The target is a DUF6919 domain-containing protein from Streptomyces, and the sequence used here may be a single domain of it. Its binding site combines strands available for backbone pairing with helices and loops that carry aromatic and charged side chains.

Target sequence: MGSVWRESRTIADLGRHMALWLEGSGPSWPGYGADFGYEEDDASHLVPVLAAANRAGFVTVQSQPATDDGRGSRQRAWVEGIVHYRNPIFGRLLDLQRQGFTVIRGSRTPYLVLTEEAGEPHTTLGYRIPRNWRAREWHGVGRHALRELRQHGVSLHLVDTAWGRDDRLWPALAAAIR

The starting design is a 66-residue minibinder: MEYYDLENGEWVEVEKQDDGSQILTVKLKGPLVLVKVNPKGRPTIQHKSGYPSVKDVMRAVKELLS

Backbone model:
């Protein structure tokens, strides 16, 4: 078991541990099941901004860069994270919608295609997440941190809906978390 | 609810829906992944925690349902 994750007490603690894992300097949480380092080659350029966001208290749980091969395989830049509702960056993250990004607040999402393969939806939002998902997802994480996630954590999705545009969302995220 | 043990801590849970679709919770190496399989058998990822190998998830789903 990853003991540092078990001793987490706050959303901020989770962000610190996640940033270290993304940078290859610490273990993943036990429910993830992979040790040391984010290894997705086509998303390695995201690690600096994702680690910074996590250290600022936006605990990122999913992300992808934007790509477009021009032949039916394409994806939108997207990140999902959890932020304490009292964190000052919460309002700045919401304000990204004024810069033309889609910002979705909460666990219920509208239908939105994030990735297409062969011209068909491959990854989408818009489905109800099972009731016990977060507890299973964060298995082995300290109970105080889990309580804070449930009571004070707000899920946010940040999406650039322009297919293949990978140079707008990430600088905007970096600015918002400062 | 059906449960498939893939060994080494990997598993899949399947919940059939009233409309003929299936909702799968997939645990391979890496995070949990939520996959919907429509009534025609086509999978789409509905939610993923962390950074899963999407290729490995889709292979596992296709093998399970074949």
């Amino acid at each position: 078991m990853g003991s540092v994750w078990r001793e987490s007490r706050t959303i901020a603690d989770l962000g610190r541990h996640m940033a270290l894992w993304l940078e290859g300097s610490g273990p993943s949480w036990p429910g993830y099941g992979a040790d040391f380092g984010y290894e997705e080659d086509d998303a390695s350029h995201l690690v600096p901004v994702l680690a910074a966001a996590n250290r600022a208290g936006f605990v990122t749980v999913q992300s992808q860069p934007a790509t477009d091969d021009g032949r039916g395989s394409r994806q939108r830049a997207w990140v999902e994270g959890i932020v304490h509702y009292r964190n000052p960056i919460f309002g700045r993250l919401l304000d990204l919608q004024r810069q033309g990004f889609t910002v979705i607040r909460g666990s219920r999402t509208p239908y939105l295609v994030l990735t297409e393969e062969a011209g068909e939806p491959h990854t989408t939002l818009g489905y109800r997440i099972p009731r016990n998902w977060r507890a299973r997802e964060w298995h082995g994480v300290g109970r105080h941190a889990l309580r804070e996630l449930r009571q004070h954590g707000v899920s946010l999705h940040l999406v650039d809906t322009a297919w293949g545009r990978d140079d707008r969302l990430w600088p905007a995220l970096a600015a918002a978390i400062r | 609810m059906e449960y498939y043990d893939l060994e080494n801590g990997e598993w899949v849970e399947v919940e059939k829906q009233d409309d003929g679709s299936q909702i799968l919770t997939v645990k391979l190496k890496g995070p949990l992944v939520l996959v919907k399989v429509n009534p025609k058998g086509r999978p789409t990822i509905q939610h993923k925690s962390g950074y899963p190998s999407v290729k490995d998830v889709m292979r596992a789903v296709k093998e399970l349902l074949s």

All structures and binding effects described here are computed, not measured in a laboratory. Each trial mutates the running best binder and is compared with it.

What does K29V/L32R do to the starting design? The predicted effect is strongly negative. Binder Leu32, on strand 4, lies against target Trp133 and Arg136, while the binder's loop residue Lys29 only grazes the target. The mutant cannot be placed reliably. A positive charge beside target Arg136 may be repelled, though the two mutations are not tested separately.

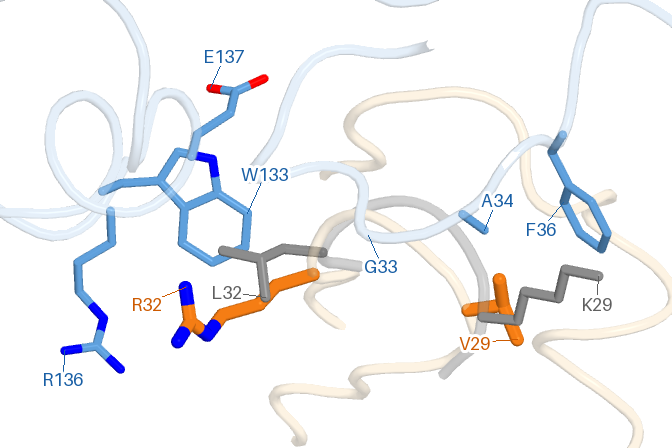
K29V/L32R near target Ala34, Trp133 and Arg136, with old side chains in gray, new ones in orange and target residues in blue. Throughout, dashed lines are the polar contacts of just the one model drawn; the description keeps to bonds found in a majority of the models.

How does D5E/H47Y compare with the start? It is expected to be a much stronger binder and becomes the running best. On binder strand 5, His47 hydrogen-bonds to target Gln62 and Trp133 and touches Ile129. Tyr47 packs against all three and Glu137, and hydrogen-bonds to target Arg134 and Glu137. Its longer reach probably explains the gain, since binder position 5 makes no lasting contact, but neither mutation is isolated.

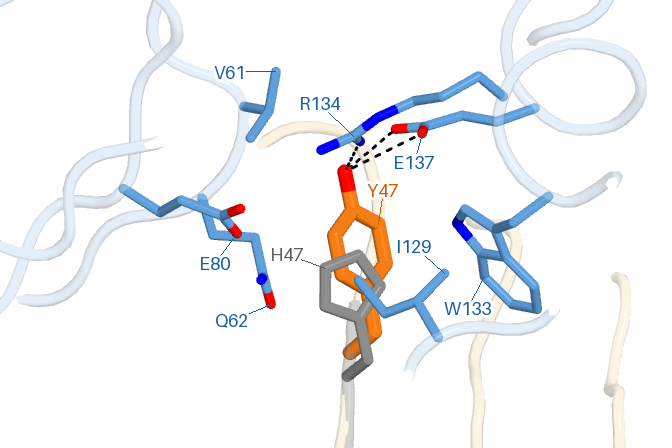
H47Y among target Gln62, Trp133, Arg134 and Glu137.

What follows from L32T/L34G on strand 4? The modelled interaction gets much weaker, with no dependable binding geometry. Between them, the binder's leucines cover target Tyr127, Pro130, Trp133, Arg136 and Glu137. Threonine and glycine probably offer too little nonpolar surface to replace them.

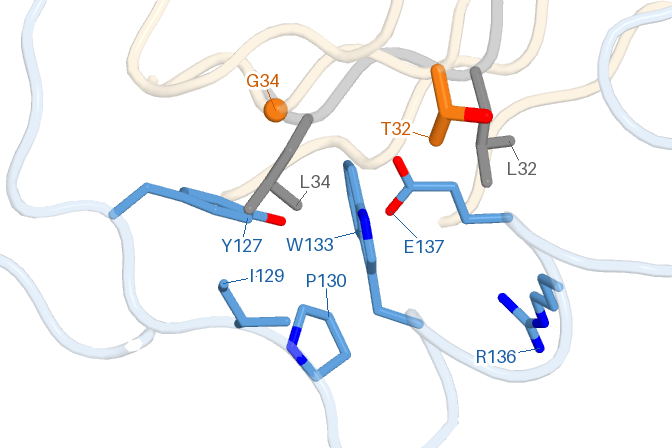
L32T/L34G beside target Tyr127, Pro130, Trp133 and Arg136.

How does the loop mutation K40S fare? It is heavily disfavored by the calculation. Neither side chain has a steady contact with the target. Elsewhere, binder Tyr47 switches from target Glu137 to Glu80, but the local contacts do not explain the result.

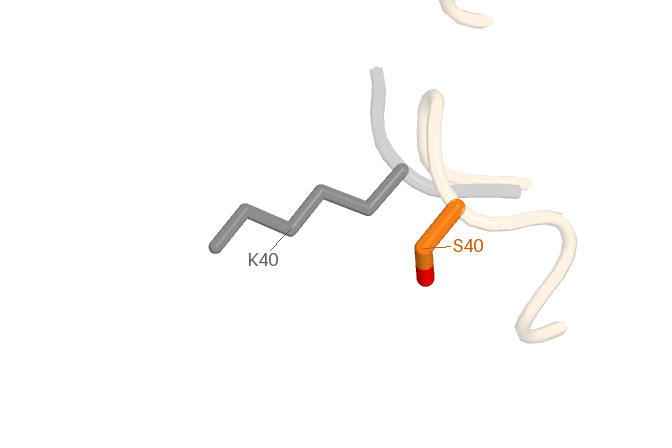
K40S, with no target residue near enough to draw.

What happens with L34Y/S53T? The pair is computed to be very unfavorable, and its placement is uncertain. Binder Leu34 normally fits among target Tyr127, Pro130 and Trp133, while binder Ser53 meets target Glu40 from a loop. Tyrosine may be too bulky for the leucine's space, although the threonine could contribute.

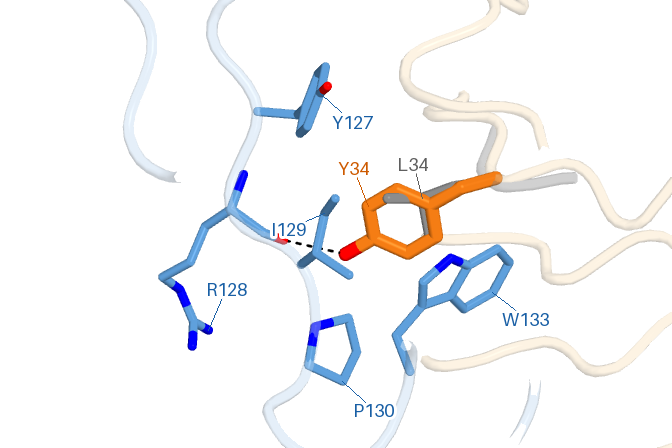
L34Y near target Tyr127, Pro130 and Trp133.

Which way does T44K/M58Q move the design? The predicted effect is large and negative, leaving no reliable complex. Beforehand, binder Thr44 on strand 5 touches target Pro121, and Met58 on the binder's helix rests against target His122. Added charge and polarity may suit these packing sites poorly.

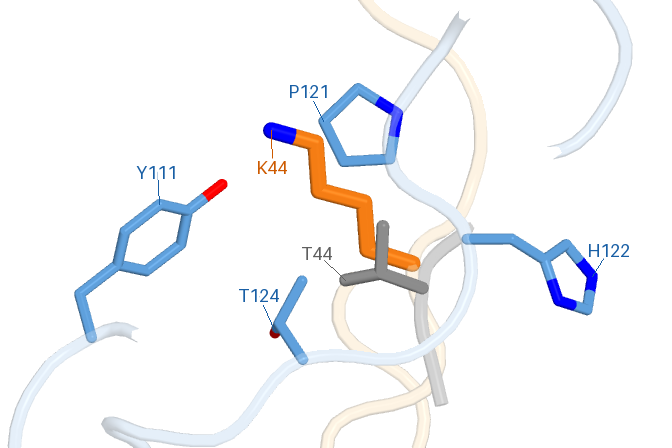
T44K beside target Pro121, His122 and Thr124.

What comes of P31M/D56M? This variant is expected to be a far weaker binder. The binder's loop residue Pro31 lies against target Tyr32, a contact methionine does not keep, while binder position 56 has no steady partner before or after. Proline's rigidity may help hold the loop against the target.

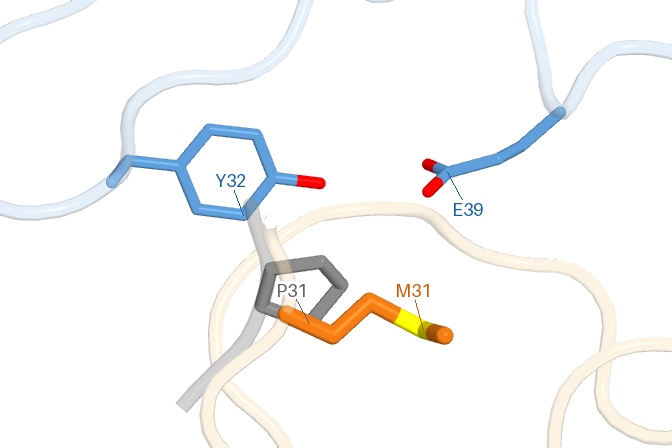
P31M near target Tyr32 and Glu39.

How does the design respond to M58Y in its helix? The modelled interaction gets weaker. Tyrosine touches target His122, as methionine does, but binder Lys48 loses its hydrogen bond to the backbone of target Ser63, and binder Tyr47 stops packing against target Glu137. The rigid ring may shift how the binder sits.

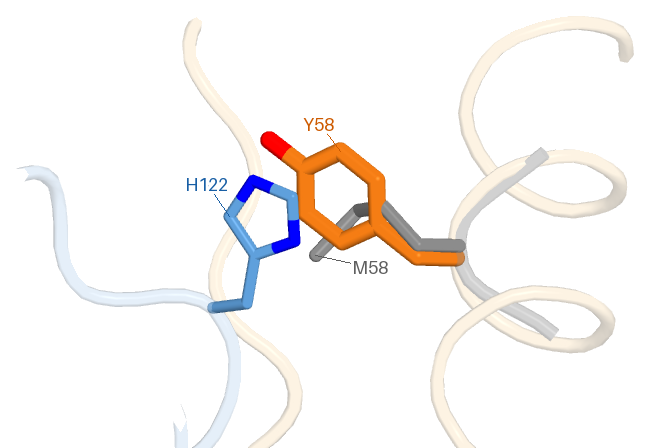
M58Y next to target His122.

What is the effect of Y51H, in the loop after strand 5? It is computed to be favorable and joins the running best. Binder Tyr51 hydrogen-bonds to target Thr60 and contacts a largely nonpolar group including Met18, Trp21, Leu22 and Leu50. His51 keeps the Thr60 bonding, adds hydrogen bonds to the side chain and backbone of target Ser63, and settles against Tyr38, Val61 and Gln62. A smaller ring with two nitrogens seems to match this strand's polar groups better.

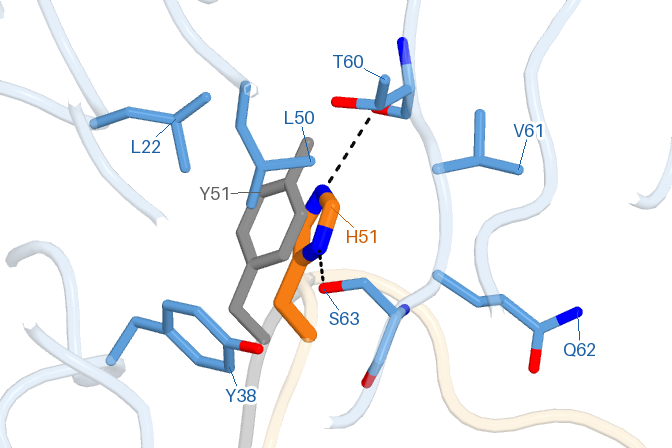
Y51H among target Tyr38, Thr60, Val61, Gln62 and Ser63.

Where does L32N/R42Q lead? The calculation strongly disfavors it. Binder Asn32 still touches target Trp133 and gains a hydrogen bond to Glu137, but gives up leucine's packing against Arg136 and Glu137. Binder position 42 loses a faint contact with target Glu120. The new hydrogen bond apparently cannot offset these losses.

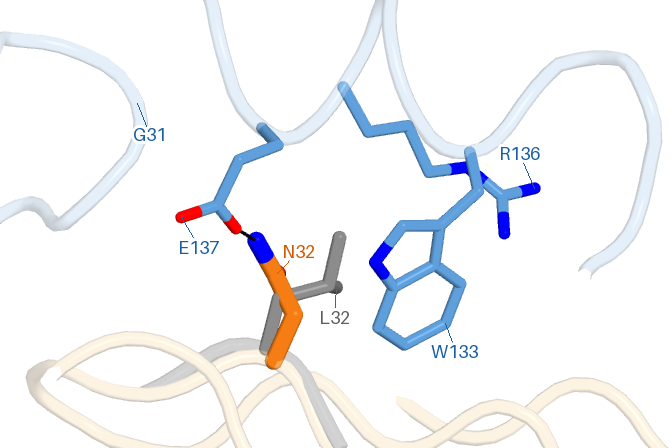
L32N beside target Trp133, Arg136 and Glu137.

What about V33Y/I45Y, on strands 4 and 5? The modelled interaction becomes far weaker. Binder Tyr45 keeps isoleucine's backbone bonds to target His122 and Thr124 and adds packing against His122, while binder position 33 stays peripheral. However, binder Thr25 and Leu34 lose contact with target Trp133 and Tyr127, respectively, suggesting that the extra bulk displaces the sheet.

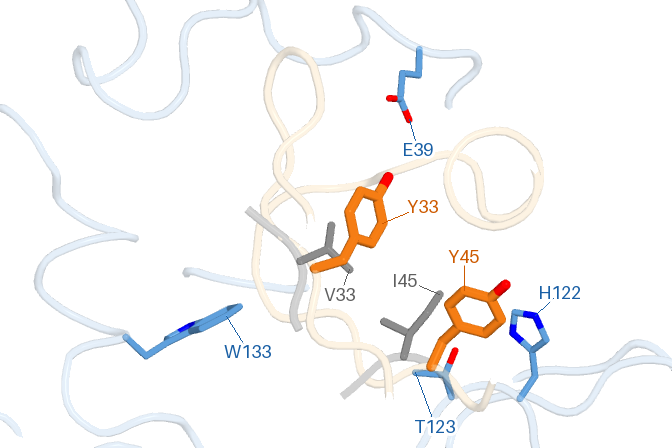
V33Y/I45Y near target Glu39, His122, Thr123 and Trp133.

How does K29R/L32E turn out? Its predicted effect is sharply negative, and no trustworthy arrangement emerges. Binder Lys29 only skims target Ala34, so losing the well-packed binder Leu32 is the likelier cause. Glutamate could in principle pair with target Arg136, but it would also bring charge close to Trp133 and Glu137.

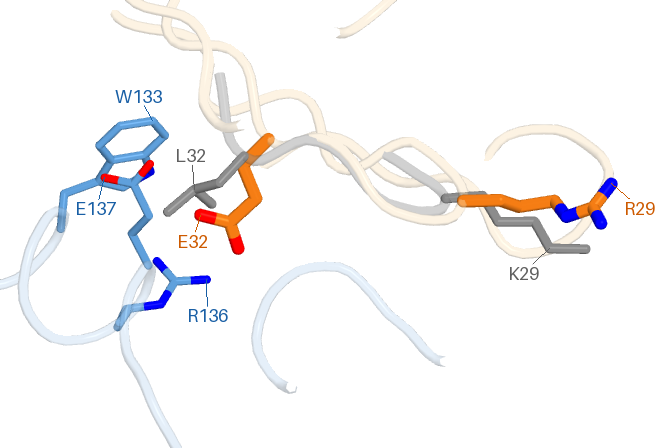
K29R/L32E with target Trp133, Arg136 and Glu137.

What does K48L/S49T bring? A much weaker binder is expected. Binder Leu48 retains the backbone bond to target Gln62 and touches Trp78, but lacks lysine's hydrogen bond to the Ser63 backbone. Binder Thr49 keeps serine's bond to target Glu137 and also meets Trp29. Either the missing donor at 48 or crowding at 49 could be responsible.

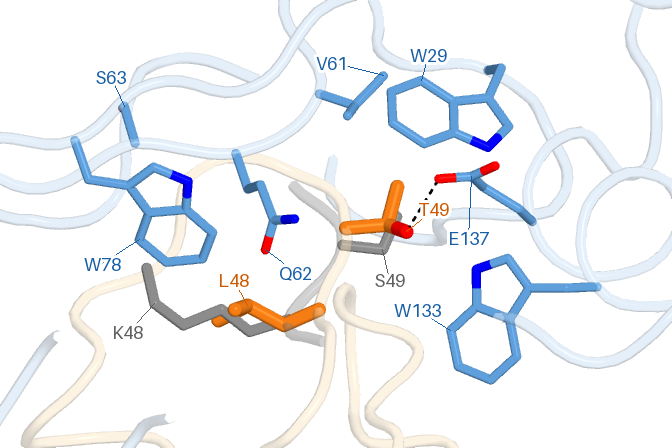
K48L/S49T among target Trp29, Ser63, Trp78 and Glu137.

How does Y47R compare with the running best? The predicted effect is roughly neutral, so Tyr47 stays. Arginine replaces tyrosine's hydrogen bonds to target Arg134 and Glu137 with salt bridges to Glu80 and Glu137, and lies against Tyr127 and Trp133. Both side chains combine reach, a flat surface and a polar tip, which may explain the even trade.

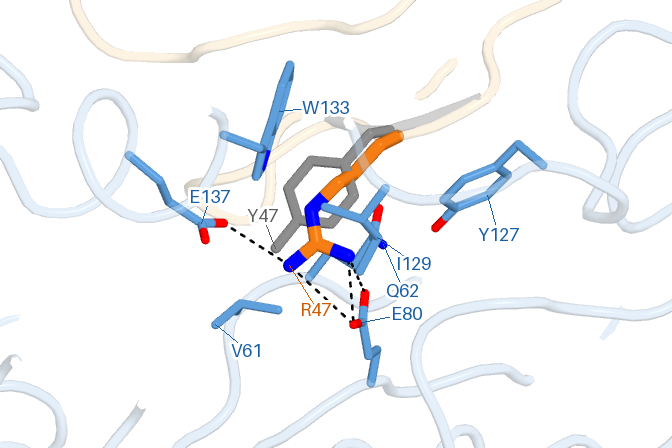
Y47R among target Glu80, Tyr127, Trp133 and Glu137.

What results from T44V/K48R on strand 5? The pair is favored by the calculation and is carried forward. Binder Val44 touches target Thr123 and Thr124, just as threonine does. Binder Arg48 keeps the backbone bond to target Gln62 and exchanges lysine's bond to Ser63 for hydrogen bonds to Gln64 and Thr123. Arginine's ability to bridge these target strands is a plausible cause, though valine may share the credit.

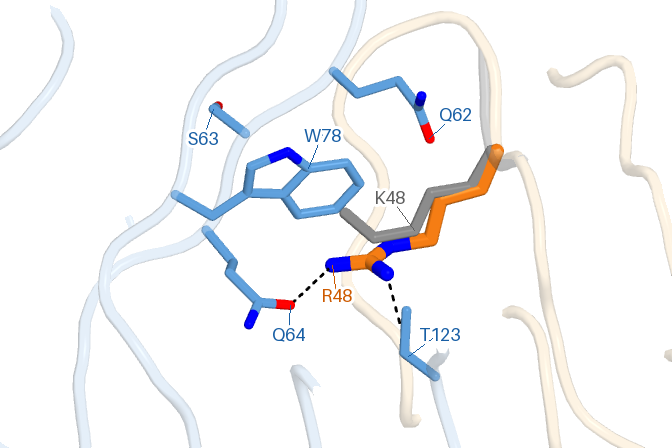
K48R near target Gln62, Ser63, Gln64 and Thr123.

How does I45W/P52A perform? It is computed to be highly unfavorable. Binder Trp45 reaches target Tyr127 and stays paired with His122, but loses isoleucine's backbone bond to Thr124. Binder Val44 loses its packing too, while binder position 52 remains marginal. The large indole may pry the paired strands apart, and removing proline may loosen the loop.

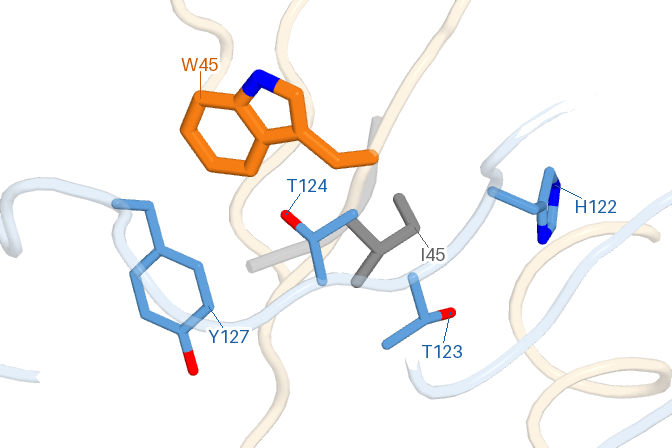
I45W beside target His122, Thr124 and Tyr127.

What changes with S49V/V54L? The modelled interaction weakens greatly. Binder Val49 keeps serine's contact with target Glu137 and adds Trp29, but has no hydroxyl. On the binder's helix, Leu54 trades valine's packing against target Thr115 for a glancing contact with Gln75. Either larger side chain may fit poorly.

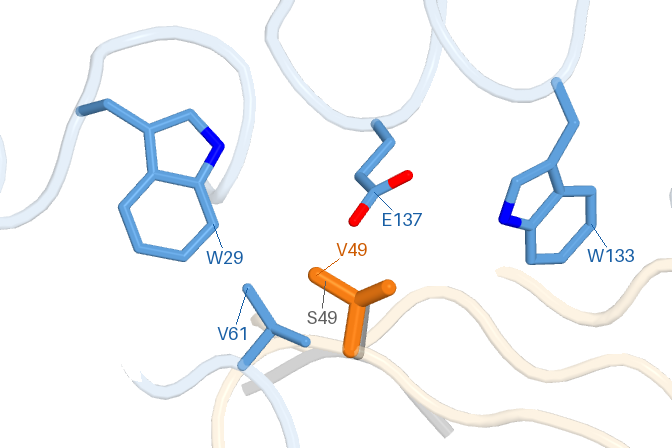
S49V near target Trp29 and Glu137.

What does the calculation make of L32I/S53Y? It disfavors the pair by a wide margin. Binder Ile32 keeps target Trp133 but loses Arg136 and Glu137, while binder Tyr53, like the serine before it, only brushes the surface. Leucine's shape may matter as well as its nonpolar character, though the tyrosine's part is unresolved.

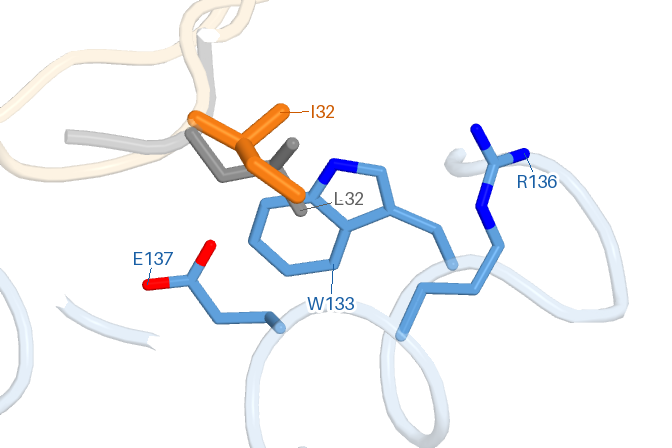
L32I beside target Trp133, Arg136 and Glu137.

The overall best design carries D5E/T44V/H47Y/K48R/Y51H. Its interface is predicted with confidence, and it is expected to be a much stronger binder than the start.

Final sequence: MEYYELENGEWVEVEKQDDGSQILTVKLKGPLVLVKVNPKGRPVIQYRSGHPSVKDVMRAVKELLS

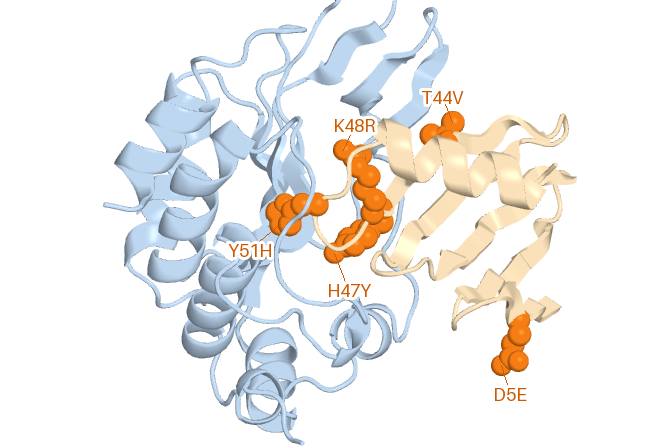
The final complex, with the target in pale blue, the binder in pale orange and side chains that differ from the start as orange spheres.

Against this target, the predictions favor a binder anchored through its backbone, with Ile45 paired to target His122 and Thr124, and Gly50 to target Val61. Along that stretch they favor side chains that reach polar partners: tyrosine or arginine at 47 near target Trp133 and Glu137, arginine at 48 (tested together with Val44) toward target Gln64 and Thr123, and histidine at 51 against target Thr60 and Ser63.

They also favor keeping binder Leu32 and Leu34 around target Trp133. Every variant replacing either is computed to be far less favorable, although each carries a second mutation. With the same caveat, the predictions argue against large aromatics at binder position 45, branched residues at 49 and the loss of Pro31. Single mutations support keeping binder Met58 over tyrosine and Lys40 over serine, even though Lys40 has no steady contact with the target.